# Worked Problems in Binder Design: A Nanobody Against a Cupin Type-2 Domain

The target is a cupin type-2 domain-containing protein from Pseudomonadota, possibly one domain of a longer chain: MTLAAQSEIQIDNDEVRVTEWRLAPGAATGPHRHGMDYVIVPVADAEMTIVAPDGTRSIAQLKTGQSYFRKAGVEHDVLNESTTEIVFLEVELKA

The parent sequence is a nanobody, numbered sequentially along the chain shown: QVQLQESGGGLVQAGGSLRLSCAASGNISDIKVIGWYRQAPGKEREFVAAISSEGRTSYADSVKGRFTISRDNAKNTVYLQMNSLKPEDTAVYYCASGSGEYWGQGTQVTVSS

The two are predicted to dock like this:
């Protein structure tokens, strides 16, 4: 039983899709696969738990404004196992 | 294996107070985050409050200033003190680990006007 992450599309045009994600403590995005290259822009400092398809877990430390890039094909579940709300922008790059 | 059990729910008048307890069968210091969540009839479950093993707390905006989460490691228990209760606080309240791995069975809180 899990609490779902909340999302809001801010921009969706021919070039990019920008989605704001908010994960309350205990929330998760659910397993998903990224079909586009993307940039993550953290809006707040946070600790994010990443679960790979094989169950391997890792911790990402988000720093406000410290963006990073990932290639299409990434598959994972994102969980908030902390007491801090996770907020980031996901900027997907359309080919 | 940790089991969580809620207690302290009941019927209370608006403006009143109630304290919920979440007793753990295992050592709660092994759980990074324990939280309270609630689900009203016909609504989705929502976050209420969380507390870390280090004592850091967070609250949903709808309950800030009215609810206080705390923990007593000696009693292996997490508490939710609910003050200034409103009819919209009526829900089943669940205690759970932040990972979602361990959930209690829920305790009903009903706030009458």

Every structure and binding effect described here is computed by a model; none has been measured in the laboratory.

## CDR1 and CDR2 beside Ser82 and Thr83

Problem 1. A variant carries two mutations, V33Y in CDR1 and R56H in CDR2. In the parent sequence, binder Val33 rests against target Ser82 and Thr83, while binder Arg56 only grazes Thr83. What happens when both change?

Solution. The pair is predicted to impair binding, so the parent sequence stays. The model finds no reliable placement for either new side chain. Tyr33 is much larger than valine and may not fit the space beside Ser82 and Thr83, but the two mutations are not separated here.

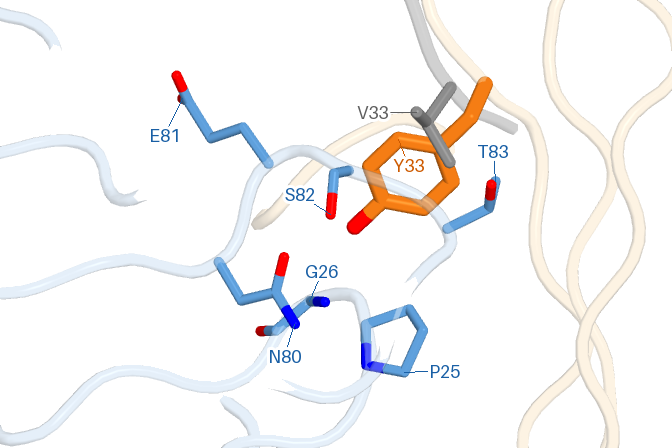
Close-up of V33Y, with the old side chain in gray, the new one in orange and target residues Pro25, Gly26, Asn80, Glu81, Ser82 and Thr83 in blue. Only one of the repeated predictions is pictured each time, with dashes for its possible hydrogen bonds; the text counts only contacts that most of the models share.

Problem 2. Binder Ser58, in CDR2, packs against target Thr83 and its side chain hydrogen-bonds to that residue's backbone. What does S58D do?

Solution. This variant, too, is predicted to impair binding, and the parent sequence is kept. Asp58 has no dependable modelled position, so the serine's contacts cannot be counted on. A likely reason is that the spot tolerates neither the added charge nor the slightly greater size.

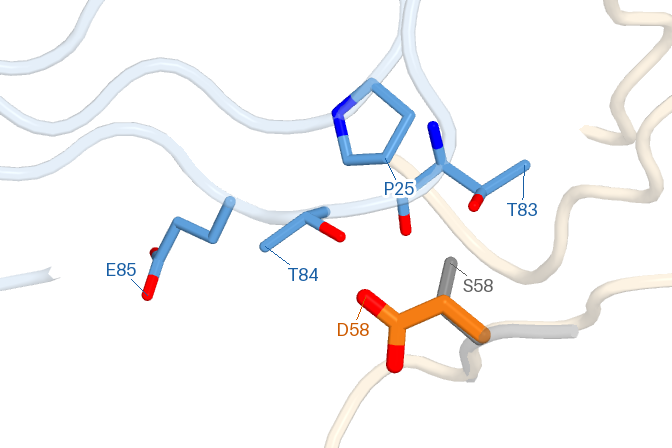
Close-up of S58D near target residues Pro25, Thr83, Thr84 and Glu85.

## CDR3 between the N-terminus and Glu81

Problem 3. Binder Gly100 sits in CDR3 and makes only slight contact with target Met1. Does G100M change the outcome?

Solution. G100M is predicted to improve binding and becomes the new parent sequence. Met100 now lies against target Leu3 and Gly26, and binder Arg45 gains a side-chain hydrogen bond to the backbone of target Thr2. The probable benefit is nonpolar surface that glycine, lacking a side chain, cannot supply.

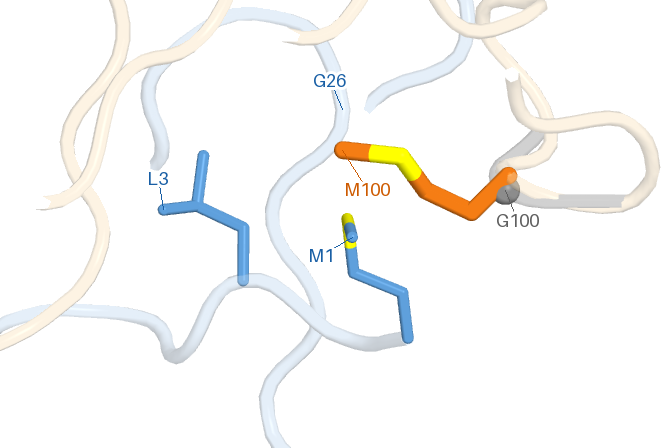
Close-up of G100M with target residues Met1, Leu3 and Gly26.

Problem 4. Next come S52D in CDR2 and G98N in CDR3, made together. Binder Ser52 lightly touches target Thr83; binder Gly98 lightly touches Gly26, Asn80 and Glu81. Do two more polar side chains help?

Solution. Binding is predicted to be impaired, and the parent sequence remains as it was. Yet contacts are gained: Asp52 packs on Thr83, and Asn98 packs on Glu81 and hydrogen-bonds to the backbone of Ser82. Arg45 loses its hydrogen bond to Thr2. One possible cost is Asp52's negative charge in a region that includes target Glu81, though the contacts do not settle which mutation is responsible.

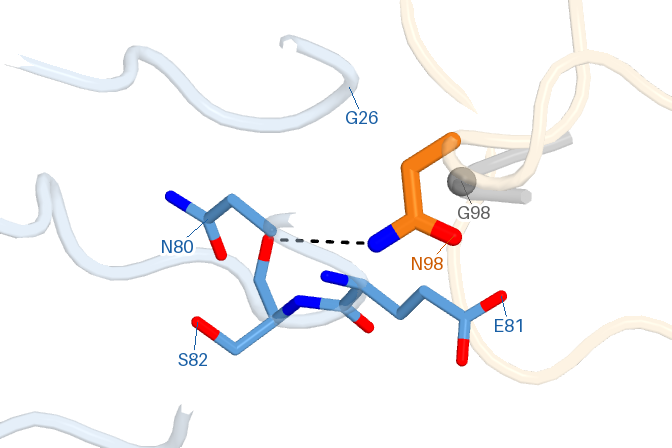
Close-up of G98N with target residues Gly26, Asn80, Glu81 and Ser82.

## The CDR2 edge and the CDR3 methionine

Problem 5. Binder Arg56 in CDR2 has only a glancing contact with target Thr83. What follows from R56K alone?

Solution. Binding is predicted to be essentially unchanged, and the parent sequence is retained. Lys56 grazes Thr83 just as arginine did. The swap keeps the positive charge at a position with little contact to lose, which probably explains the neutral result.

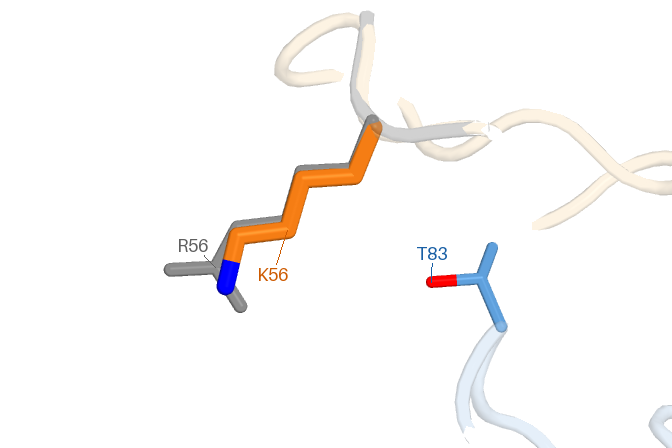
Close-up of R56K beside target Thr83.

Problem 6. Now R56K is combined with M100G. Binder Met100 packs on target Leu3 and Gly26, and Arg56 still only brushes Thr83. How does the pair fare?

Solution. The variant is predicted to impair binding and is not carried forward. Gly100 keeps only a faint contact with Met1, and Arg45 loses its hydrogen bond to Thr2, although binder Trp103 newly packs on Thr2. Since R56K alone is neutral in this same parent sequence, the loss most likely comes from removing the methionine's nonpolar side chain.

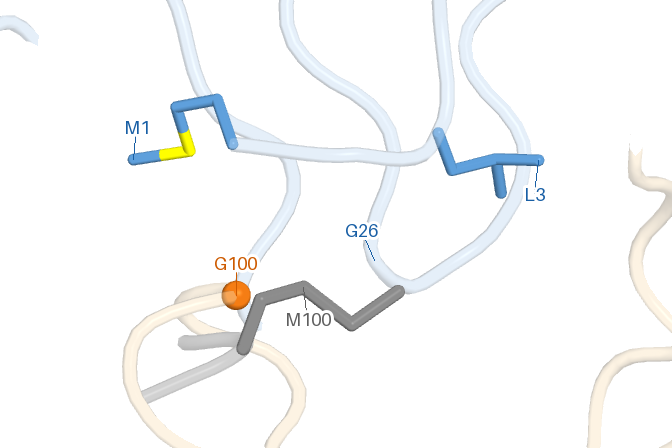
Close-up of M100G with target residues Met1, Leu3 and Gly26.

## CDR2 over Thr83

Problem 7. Binder Ser58 hydrogen-bonds through its side chain to the backbone of target Thr83. Can S58R do better with a long, positively charged side chain?

Solution. S58R is predicted to impair binding severely, leaving the parent sequence in place. The model cannot position Arg58 with confidence. Bulk is the plainest suspect, since arginine is far larger than serine.

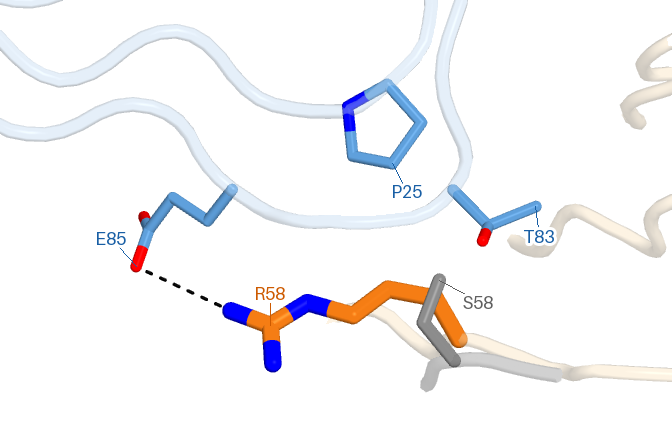
Close-up of S58R near target residues Pro25, Thr83 and Glu85.

Problem 8. Binder Ser52, also in CDR2, makes slight contact with target Thr83. What is the effect of S52L, which replaces a small polar residue with a larger nonpolar one?

Solution. Here again the predicted impairment is large, and the parent sequence stands. Leu52 has no trustworthy modelled contacts. Its extra size may be hard to accommodate at this position.

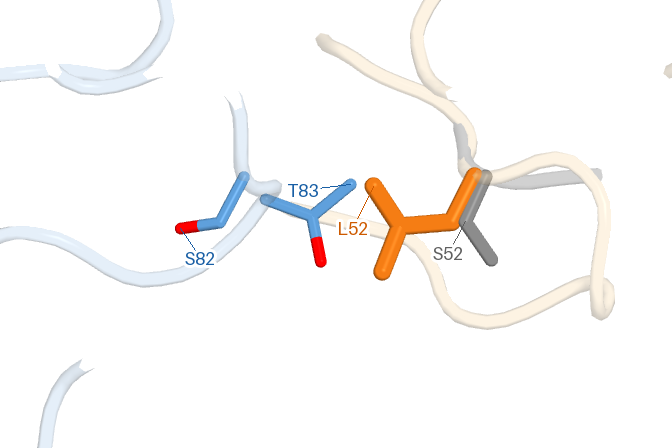
Close-up of S52L, with the variant laid onto the earlier design's pose, beside target residues Ser82 and Thr83.

Problem 9. S58G removes the side chain of binder Ser58, and with it the hydrogen bond to the backbone of target Thr83. Is that a loss?

Solution. No: S58G is predicted to improve binding, and it becomes the parent sequence. Gly58 merely touches Thr83, so the gain arrives despite a lost hydrogen bond. Perhaps the smallest residue relieves crowding here, but the listed contacts alone do not explain the improvement.

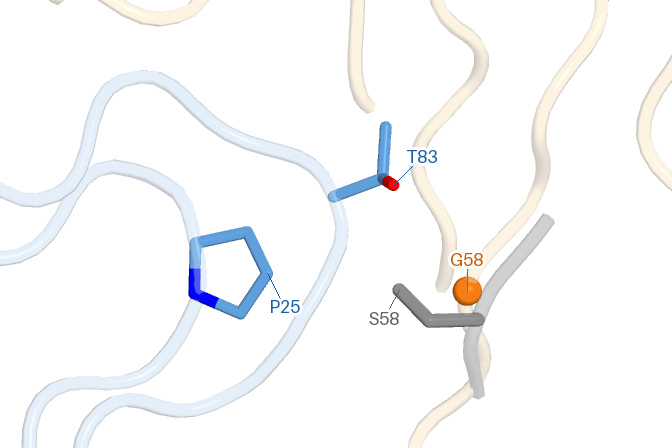
Close-up of S58G with target residues Pro25 and Thr83.

Problem 10. With Gly58 in place, R56K is tried again. Binder Arg56 still has only its light contact with target Thr83. Does the new background matter?

Solution. It makes no clear difference: predicted binding is about the same, and the parent sequence keeps Arg56. Lys56 repeats the light touch on Thr83, as expected when one positively charged side chain replaces another at the interface's edge.

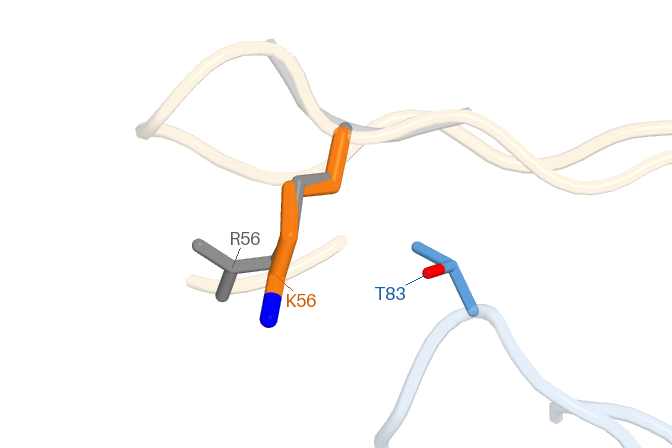
Close-up of R56K in the later parent sequence, beside target Thr83.

## CDR1 and CDR2 side by side

Problem 11. V33A in CDR1 and I51T in CDR2 are introduced together. Binder Val33 packs on target Ser82 and Thr83; binder Ile51 only skims Thr83. What does trimming the valine while making position 51 more polar do?

Solution. The double mutation is predicted to impair binding, so neither change is kept. Ala33 has only weak contact with Glu81, Ser82 and Thr83, and Thr51 still skims Thr83. Binder Trp103 gains a side-chain hydrogen bond to the backbone of Met1, while binder Tyr94 no longer packs on Met1. Lost nonpolar surface at position 33 is a reasonable explanation, but I51T may contribute.

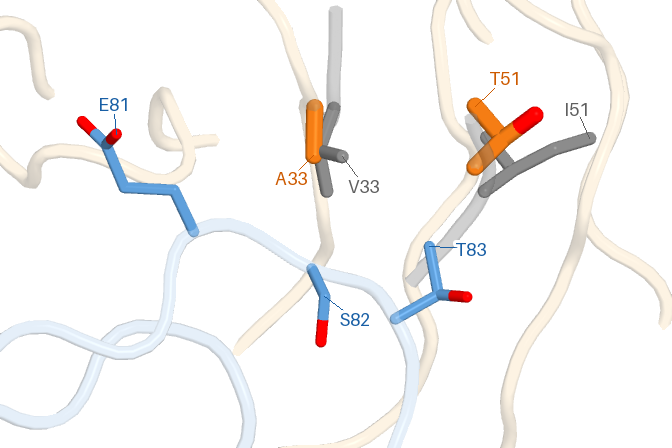
Close-up of V33A and I51T with target residues Glu81, Ser82 and Thr83.

Problem 12. Binder Gly58 in CDR2 lightly touches target Thr83. Could G58I add useful nonpolar contact?

Solution. G58I is predicted to impair binding badly, and glycine is retained. Ile58 lacks a confident placement in the model. Its branched, bulky side chain probably asks for more room than this position offers.

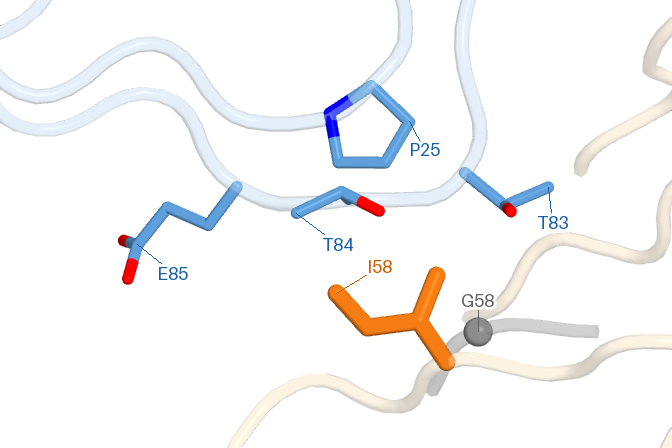
Close-up of G58I near target residues Pro25, Thr83, Thr84 and Glu85.

## CDR3 and its CDR1 neighbor

Problem 13. Binder Ser99 in CDR3 touches target Glu81 only lightly. S99R brings a positive charge toward a region with both acidic and basic target residues. Which influence prevails?

Solution. Binding is predicted to be impaired, and Ser99 stays. Arg99 does form a salt bridge with target Asp77 and packs on Leu79, but it also lies close to target Arg57, a like charge. Elsewhere, Trp103 gains a hydrogen bond to the backbone of Met1, while Tyr37 loses packing on Pro25, Arg45 its hydrogen bond to Thr2, and Tyr94 its packing on Met1. Repulsion from Arg57 and these losses may together outweigh the salt bridge.

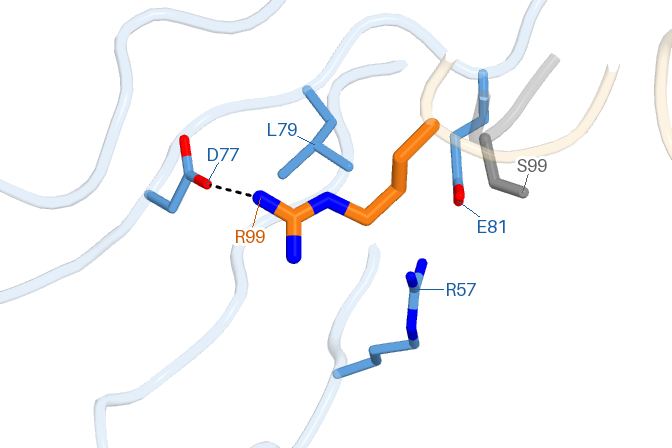
Close-up of S99R with target residues Arg57, Asp77, Leu79 and Glu81.

Problem 14. I34M in CDR1 is paired with G98V in CDR3. Binder Ile34 has no steady contact with the target; binder Gly98 lightly touches Gly26, Asn80 and Glu81. What does the pair do?

Solution. Together they are predicted to improve binding, and the variant becomes the parent sequence. Val98 packs on Pro25 and Glu81, while Met34 still makes no steady target contact. Tyr37 loses packing on Pro25 and Tyr94 on Met1. Val98's added nonpolar surface against Pro25 may help, but the effect of I34M is not isolated.

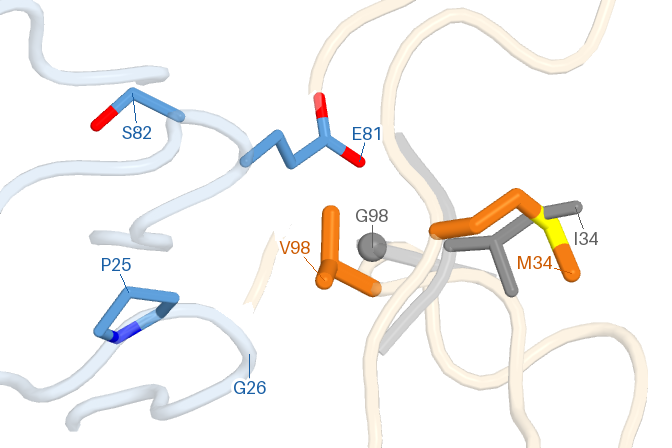
Close-up of G98V and I34M with target residues Pro25, Gly26, Glu81 and Ser82.

## Returning to the loops

Problem 15. D30G in CDR1 accompanies M100G in CDR3. Binder Asp30 has no steady target contact, whereas Met100 now packs on target Gly26. Is the methionine still needed?

Solution. Predicted binding is about the same, and the parent sequence is unchanged. Gly100 falls back to a light touch on Met1, and Gly30 makes no steady contact. Either Met100 matters less in this background or D30G offsets its loss; the pair cannot distinguish these.

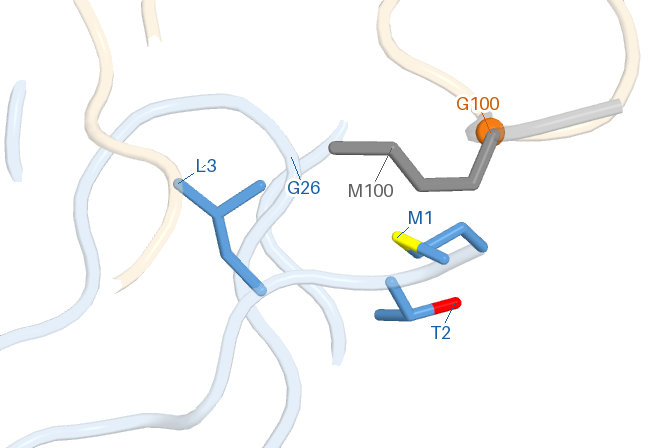
Close-up of M100G with target residues Met1, Thr2, Leu3 and Gly26.

Problem 16. Binder Thr57 in CDR2 just reaches target Thr83. What does the negative charge of T57E do?

Solution. Little, by prediction: binding is about the same, and Thr57 is kept. Glu57 also has only a slight contact with Thr83, which may be why the change in charge has no clear effect.

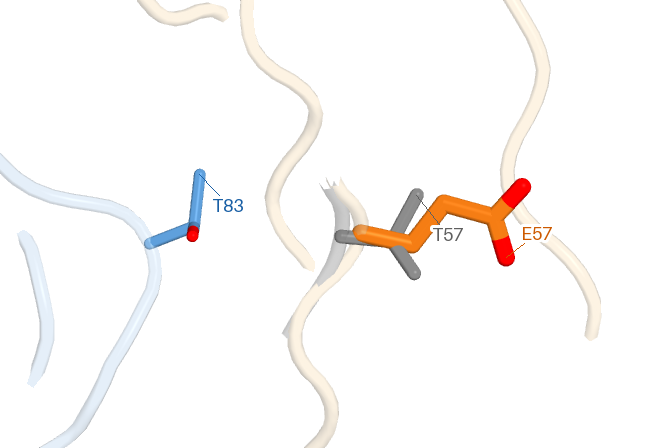
Close-up of T57E beside target Thr83.

## The resulting binder

The best design is the variant from Problem 14, carrying G100M, S58G, I34M and G98V. It is predicted to bind far better than the starting nanobody, with moderate confidence in the modelled interface: QVQLQESGGGLVQAGGSLRLSCAASGNISDIKVMGWYRQAPGKEREFVAAISSEGRTGYADSVKGRFTISRDNAKNTVYLQMNSLKPEDTAVYYCASVSMEYWGQGTQVTVSS

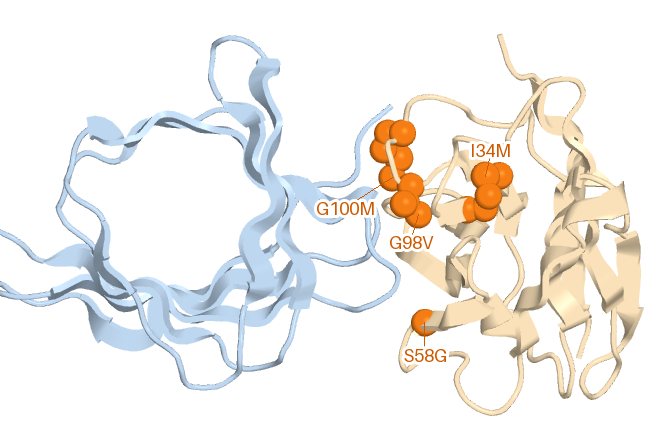
The whole final complex, with the target in pale blue, the binder in pale orange and the side chains that differ from the start as orange spheres.

## What this target wants from a binder

The predictions favor a largely nonpolar surface reaching from target Met1 and Leu3, across Ala24 to Gly26, to Glu81 through Thr83. Binder Tyr37, Arg45, Phe47 and Trp103 cover much of the first two stretches. None was mutated, so keeping them is sensible but untested.

Position 33 appears to want a medium nonpolar side chain: valine outranks both tyrosine and alanine, though each was tested with a second mutation. Position 58 gives the clearest lesson. Glycine is favored over serine, and aspartate, arginine and isoleucine all fare worse than the residue they replace, so bulk and charge are best avoided there. Position 52 seems to favor small serine: leucine is strongly disfavored, while aspartate was tested only alongside G98N.

In CDR3, valine at 98 looks promising, but its gain came with I34M. Methionine at 100 helped when introduced, yet its later removal alongside D30G was neutral, so its value may depend on background. Serine at 99 is preferred over arginine, despite the salt bridge arginine forms. Positions 56 and 57 look tolerant: lysine at 56 and glutamate at 57 change little, so the predictions favor spending design effort elsewhere.